Minibinder recognition of a putative pterin-4-alpha-carbinolamine dehydratase

The target was a putative pterin-4-alpha-carbinolamine dehydratase from Flavobacteriia, possibly a single domain of the full protein.

Target sequence: MEKLTEVQIAEKLKALPHWTFADGYLVSTFQFNDFKECFSAMSRIAFECESHGHHPDWSNRYNRLLIKLITHDAKGVTQKDFDLAGSIEECMISKG

Starting minibinder, 85 residues: SNYFEFPDSGKDSPYGALAIVIDVALYYAIQNGLLKSKEYEIPYDADKYTKEELLKLLKKAKKKEKDPEMKDNFQLIIEGLEKIQ

Structure prediction before any mutation:
């Protein structure tokens, strides 16, 4: 998978307004009503990661979820990162 | 407060990204008295357990959990783990 240029990343980010490009990563932060909802989202996201064959650097603190996406083998952001970011957003929309 | 970081999460795990979620779930279970700390002695290291061992722990925690939302969360992880391998 080939590393995207900054121009390509900027164009693709127009479709993901909650995501930014920082320090070589796509980055987003999500906040839930409580830990239980955050954990439920993490579980659904894990299924999407397995479906995509792609995994984030992420962290959780109570009701907050920080997600950072990069393709380590490409040493940069690729289309795989954007595909997974889109699926992550769908998990947040369908959250009950 | 619970705080978890998972750099390069699940890349080399036989459980994939569920390894991370299993670790968080079992840590929650120990902190809430659903499991004893000796039952999952290596926190953040689901990879050192077999699928059957992890399922047994998760099912035990689910059975003892009284919060229906957390029971559903445990069930979701159990179903995911059953499908991965």
């Amino acid at each position: 998978m080939e590393k995207l240029t900054e121009v390509q990343i900027a164009e693709k980010l127009k479709a993901l307004p909650h995501w930014t490009f920082a320090d070589g990563y796509l980055v987003s932060t999500f906040q839930f009503n409580d830990f239980k909802e955050c954990f439920s989202a993490m579980s659904r996201i894990a299924f999407e990661c397995e479906s995509h064959g792609h995994h984030p650097d992420w962290s959780n603190r109570y009701n907050r979820l920080l997600i950072k996406l990069i393709t380590h083998d490409a040493k940069g952001v690729t289309q795989k990162d954007f595909d997974l970011a889109g699926s992550i957003e769908e998990c947040m929309i369908s959250k009950g | 407060s619970n705080y978890f970081e998972f750099p390069d999460s699940g890349k080399d795990s036989p459980y994939g990204a569920l390894a991370i979620v299993i670790d968080v779930a079992l840590y929650y279970a120990i902190q809430n008295g659903l499991l004893k700390s000796k039952e999952y002695e290596i926190p953040y290291d689901a990879d050192k357990y077999t699928k059957e061992e992890l399922l047994k722990l998760l099912k035990k925690a689910k059975k003892k959990e009284k919060d229906p939302e957390m029971k559903d969360n445990f069930q979701l992880i159990i179903e995911g783990l059953e499908k991965i391998q």

The site combined a helical face of the target, bearing F35, K36, F39, A46 and F47, with an exposed strand running from D57 to R61. The binder's first strand paired with that strand, while its first and third helices lay against the helical face. All structures and binding effects described here were computed, and none was measured. In each round, a script made substitutions in the working design, the best binder up to that point, and the variant was compared with it.

Round 1. M70N+N73S was predicted to destabilize the complex severely. Binder M70 had rested against target K36 and F39, while binder N73 had contacted F39 and S40 and hydrogen-bonded to the K36 backbone. The variant could not be placed reliably and was dropped. Losing methionine's nonpolar cover over F39 was a plausible cause, but neither substitution was tested alone.

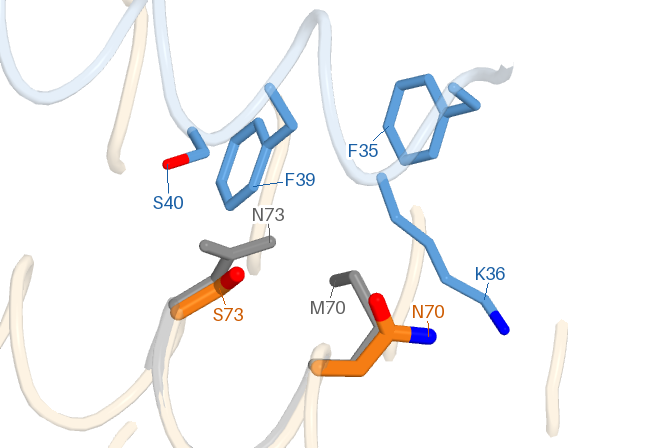
M70N+N73S overlaid on the earlier pose near target F35, K36, F39 and S40, with old side chains gray, new ones orange and target residues blue. Throughout, dashed lines are the polar contacts of just the one model drawn; a bond that most other predictions lack is treated as absent in the text.

Round 2. With K11Y+I20L, predicted affinity rose. Binder position 11 gave up a salt bridge to target D73, but the tyrosine lay against H72 and hydrogen-bonded through its backbone to H55. Binder I20 had contacted target W58; leucine, which branches farther from the backbone, also reached M42 and S59. Either change could have supplied the gain, and both entered the working design.

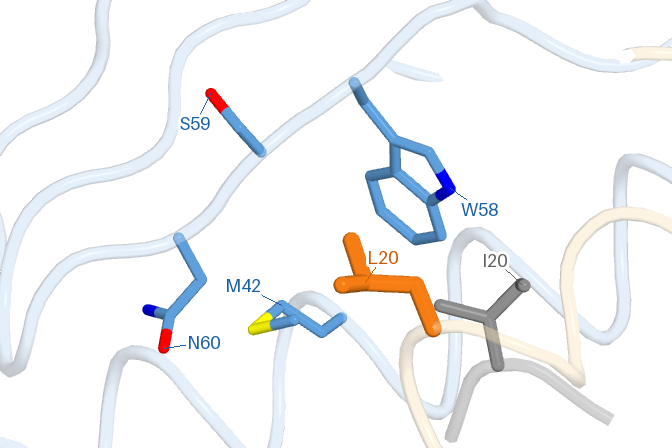
I20L beside target M42, W58, S59 and N60.

Round 3. A25D+E69D underperformed badly in silico and was discarded. Binder A25 had sat against target F39, and binder E69 had formed a salt bridge with K36. No dependable binding mode emerged. Aspartate at 25 would have pressed a charge against an aromatic ring, and the shorter acid at 69 might have reached the lysine less well.

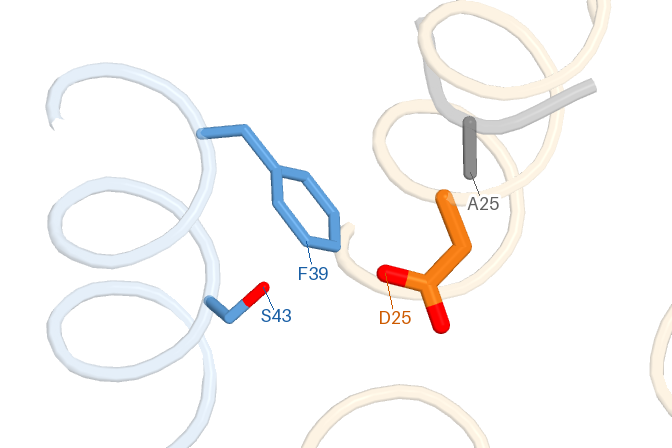
A25D near target F39 and S43.

Round 4. A17E alone made predicted affinity fall steeply. The methyl group of binder A17 had nestled among target A46, C49, H55 and W58, and with glutamate there the model found no convincing arrangement. The recess probably lacked both room for the longer chain and water for its charge. Alanine stayed.

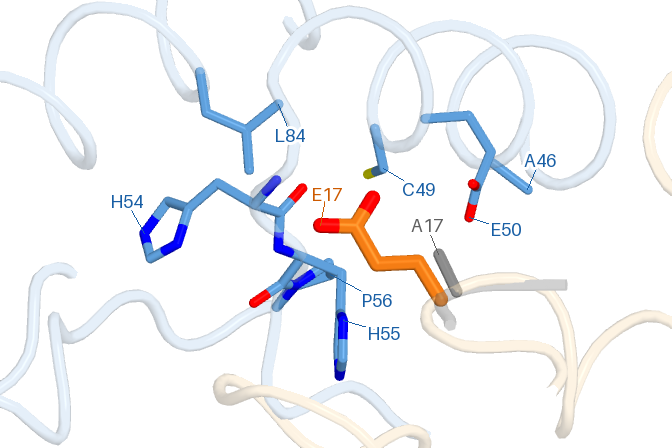
A17E overlaid on the earlier pose, among target A46, C49, E50, H55 and P56.

Round 5. D8L+A17I was predicted to destabilize the complex. Leucine removed the like-charge pairing of binder D8 with target D57, but made no lasting contact of its own. Binder I17 kept target A46, C49 and W58 and exchanged H55 for P56, while binder Y11 lost its backbone bond to H55. The bulkier residue may have nudged the neighboring loop aside. Neither change was kept.

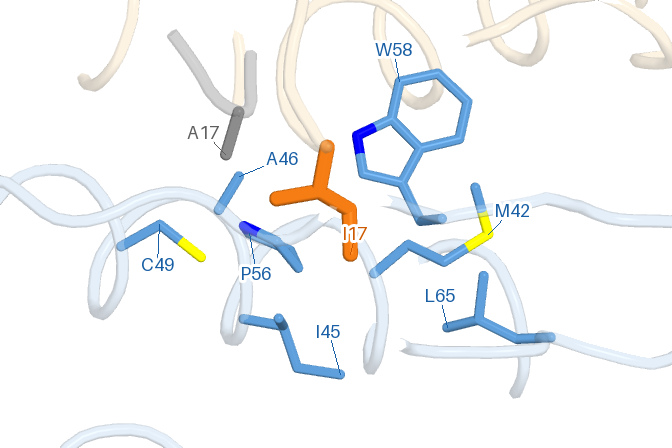
A17I facing target M42, A46, C49, P56 and W58.

Round 6. E5F+Y11K left predicted affinity essentially unchanged. Binder F5 added target S59 to the R61 contact that glutamate had made. Binder K11 still lay against target H72, but lacked the backbone bond to H55. The two effects may have been small, or may have cancelled, and the working design stood.

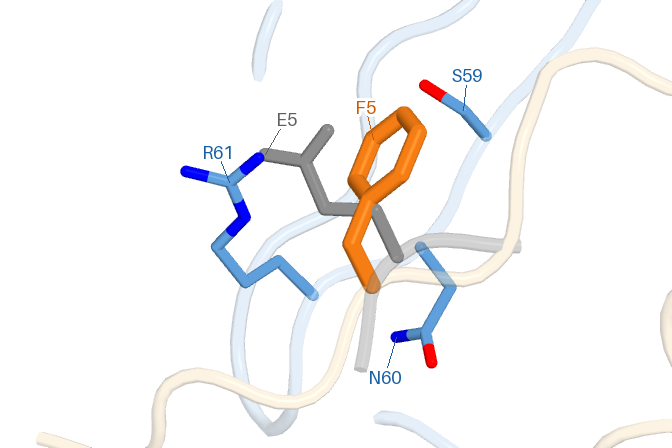
E5F alongside target S59, N60 and R61.

Round 7. L20F+E69F underperformed in silico and was set aside. Binder F20 kept the leucine's partners and added target N60, while binder F69 spread over target K36, E37 and S40 at the cost of the K36 salt bridge. Binder F6 lost its backbone pairing with N60, and binder Y11 left H55 and H72. The added aromatic surface apparently did not repay these losses.

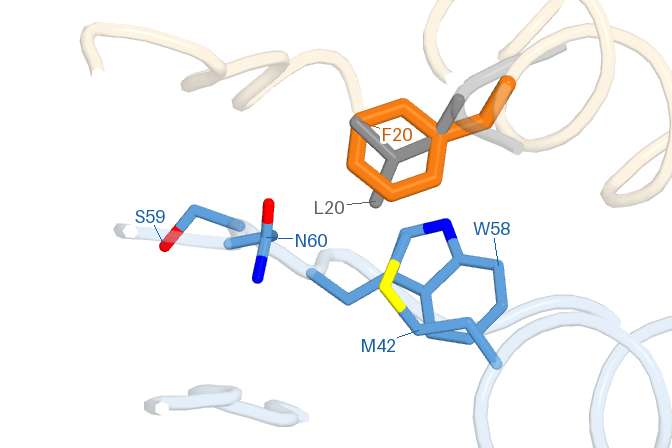
L20F against target M42, W58, S59 and N60.

Round 8. Predicted affinity fell with Y11K+A17S. Binder K11 held no persistent contact in place of the tyrosine's with target H55 and H72. Binder S17 stayed against target A46 and C49 and formed hydrogen bonds with H55 and E50, but lost W58. A hydroxyl may have suited this largely nonpolar recess less well than a methyl, although the lysine could have shared the blame. The pair was rejected.

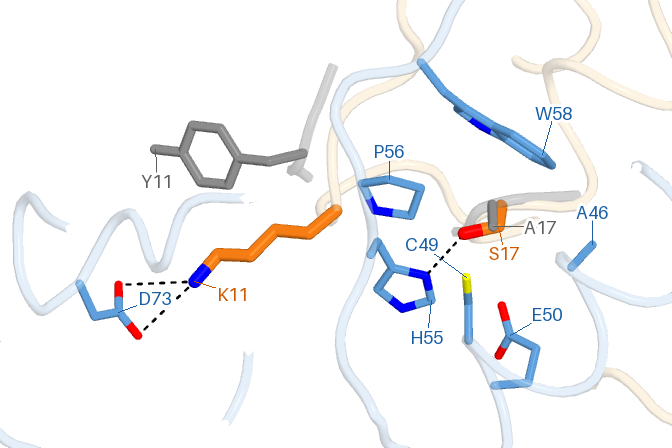
Y11K+A17S with target A46, C49, E50, H55, W58 and D73.

Round 9. L20I+Y28Q was predicted to destabilize the complex markedly, and was not retained. Binder I20 kept target M42 and W58 but no longer reached S59, and binder Y11 lost its bond to H55. Binder Q28 still met target F35, though without the tyrosine's ring. Poorer nonpolar fit at both positions was a reasonable inference, but the modest contact changes did not fully explain so large a drop.

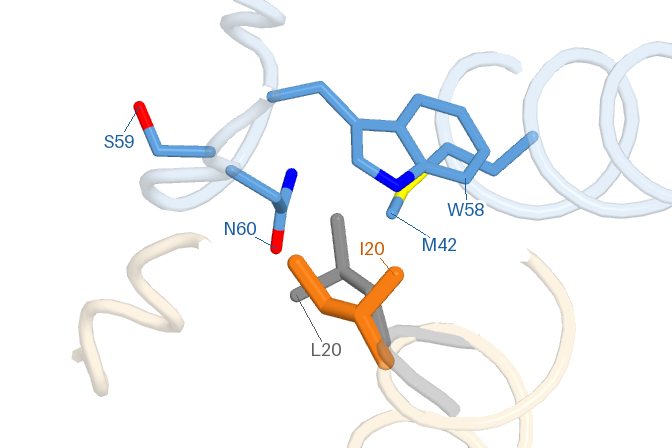
L20I next to target M42, W58, S59 and N60.

Round 10. A17K underperformed by a wide margin in silico. The binder alanine's fit against target A46, C49, H55 and W58 gave way to an uncertain placement of the whole binder. Since both charges had now fared poorly here, bulk or charge burial seemed a likelier cause than the sign of the charge. Alanine again remained.

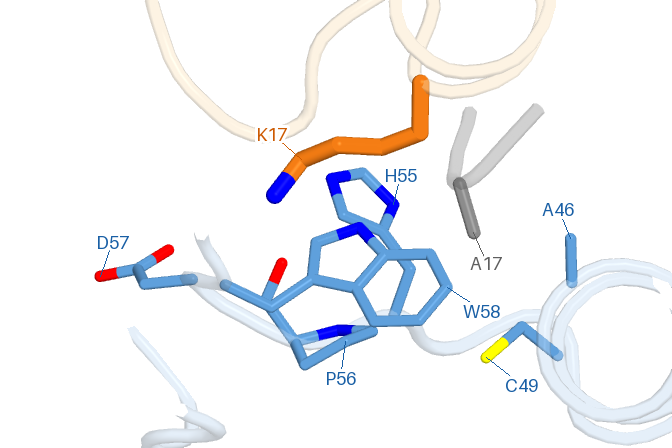
A17K overlaid on the earlier pose, near target A46, C49, H55, P56 and W58.

Round 11. For A17E+I84F, predicted affinity fell sharply. Binder I84 had only grazed target E50, and an aromatic ring there did not compensate for glutamate in the alanine's recess. No credible complex was modelled, and the variant was abandoned. Because A17E had behaved this way alone, little could be learned about position 84.

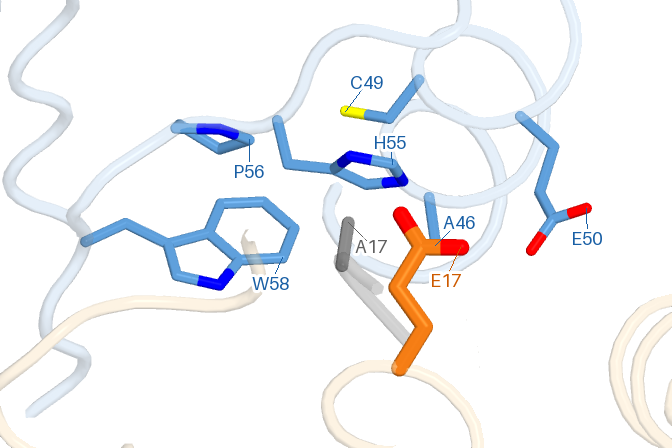
A17E amid target A46, C49, E50, H55, P56 and W58.

Round 12. N73G was predicted to stabilize the complex greatly. Binder N73 had contacted target F39 and S40, with a hydrogen bond to S40, whereas glycine merely brushed F39 and S43. Elsewhere, binder V21 gained target A46 and binder E79 gained F47, while V21 lost W58 and binder V24 lost F39. Removing the side chain may have let the helices settle more favorably, enough to outweigh glycine's usual cost in a helix. Serine was also small, but had been tried only alongside M70N. G73 joined the working design.

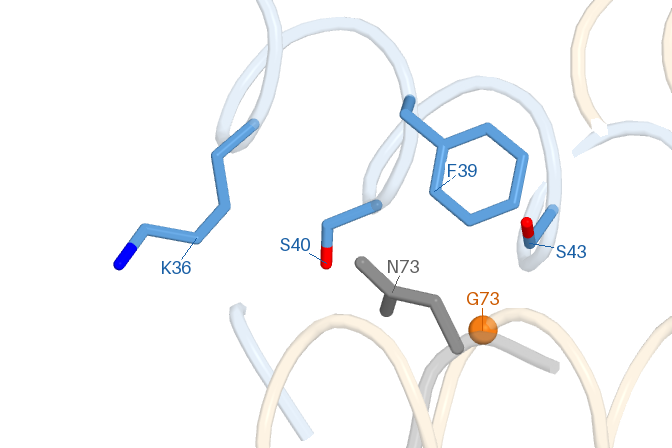
N73G opposite target K36, F39, S40 and S43.

Round 13. F6W+A17E underperformed severely in silico and was dropped. Binder F6 had paired its backbone with target N60, and binder A17 had contacted A46, C49 and W58. The variant's position on the target was unresolved. Glutamate at 17 was probably sufficient to explain this, leaving the effect of tryptophan unknown.

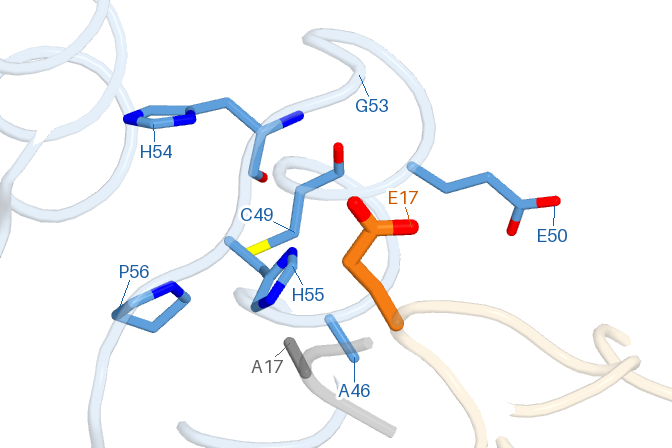
A17E surrounded by target A46, C49, E50, H55 and P56.

Round 14. Predicted affinity rose with P7R+D8S. Binder P7 had scarcely met the target strand, whereas arginine lay along S59. Binder S8 shed the aspartate's like-charge pairing with target D57 and formed a backbone hydrogen bond with W58. Binder S9, G10 and Y11 gained hydrogen bonds to target D57, P56 and D73, respectively, though Y11 lost its bond to H55. Replacing proline, a poor strand former, and relieving repulsion could each have improved the pairing. Both substitutions were carried forward.

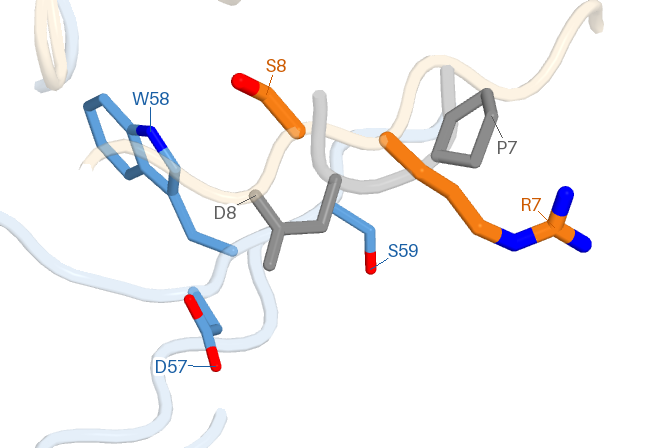
P7R+D8S along target D57, W58 and S59.

Round 15. G16S was predicted to destabilize the complex strongly. Binder G16 had skimmed target E50 and H55, and serine made similarly faint contact with H55, P56 and W58. Binder Y11 lost its bond to target D73 and binder V21 lost S43, although binder S8 and G10 gained hydrogen bonds. These exchanges did not account for the size of the effect. The loop entering the first helix may have needed glycine's backbone freedom, and glycine was kept.

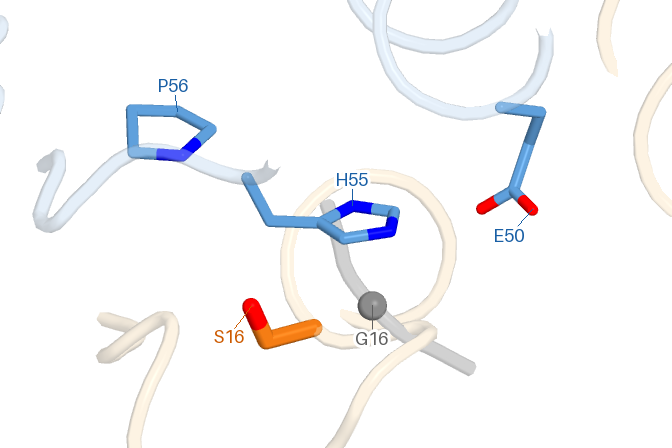
G16S close to target E50, H55 and P56.

Round 16. With A17L+D67S, predicted affinity fell a long way. Binder L17 kept target P56 and W58 but lost A46, C49 and H55, as though too large to enter the recess. Binder S9 and G10 lost their bonds to target D57 and P56. Binder S67, meanwhile, gave up the aspartate's salt bridge with target K36. Either end of the interface could have driven the decline, and both changes were discarded.

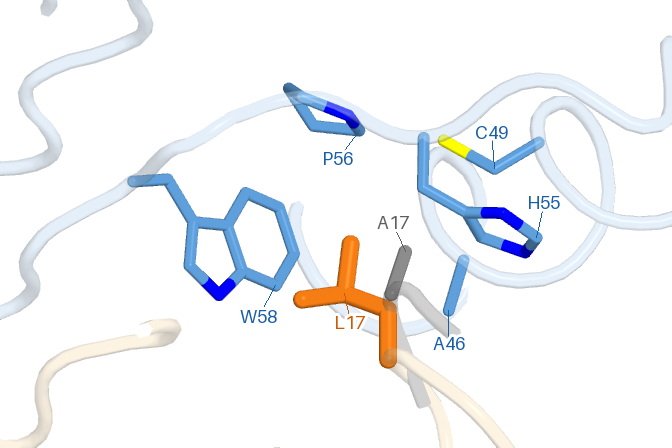
A17L by target A46, C49, H55, P56 and W58.

Round 17. F6T underperformed in silico. Binder F6 had formed a backbone hydrogen bond with target N60, whereas threonine contacted R61 instead. Binder R7, S8 and S9 also lost their interactions with target S59, W58 and D57. Although threonine generally favors strands, the phenylalanine ring may have held this one in position for pairing, and it was retained.

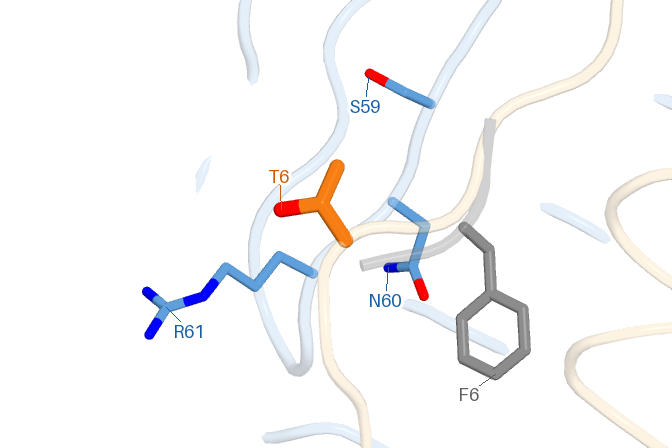
F6T near target S59, N60 and R61, with the old binder overlaid on the new pose.

The best design overall was that of round 14, carrying P7R+D8S+K11Y+I20L+N73G. It far outperformed the starting binder in silico, and its interface was modelled with confidence.

Final sequence: SNYFEFRSSGYDSPYGALALVIDVALYYAIQNGLLKSKEYEIPYDADKYTKEELLKLLKKAKKKEKDPEMKDGFQLIIEGLEKIQ

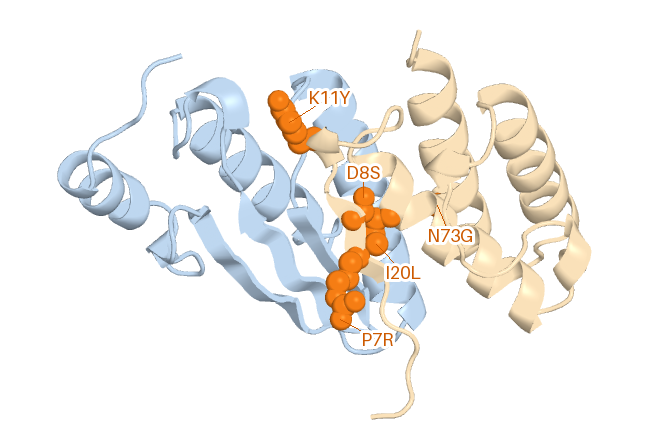
The whole final complex, with the target pale blue, the binder pale orange and side chains that differ from the start as orange spheres.

Along the target's P56 to N60 edge, the predictions favored a binder strand anchored by backbone hydrogen bonds, with phenylalanine at 6. Arginine at 7 and serine at 8 were favored as a pair over proline and an acid facing target D57. Binder Y11 extended this surface to target H72 and D73, though its individual contribution was not isolated.

At the center, the predictions favored small binder residues: glycine at 16, alanine at 17 in the recess formed by target A46, C49, H55 and W58, and glycine at 73 opposite target F39 and S43. Around them, binder L20 and V21 covered target M42 and W58, while binder A25, Y28 and M70 supplied nonpolar or aromatic surface to target F35 and F39. Binder D67 and E69 offered acidic partners to target K36. Support for positions 20, 25, 28, 67, 69 and 70 came only from paired substitutions.

The clearest things to avoid, by these predictions, were charge at binder position 17, even a serine side chain at 16, and threonine at 6. Bulky nonpolar residues at 17 and added polarity against target F35 or F39 also appeared unfavorable.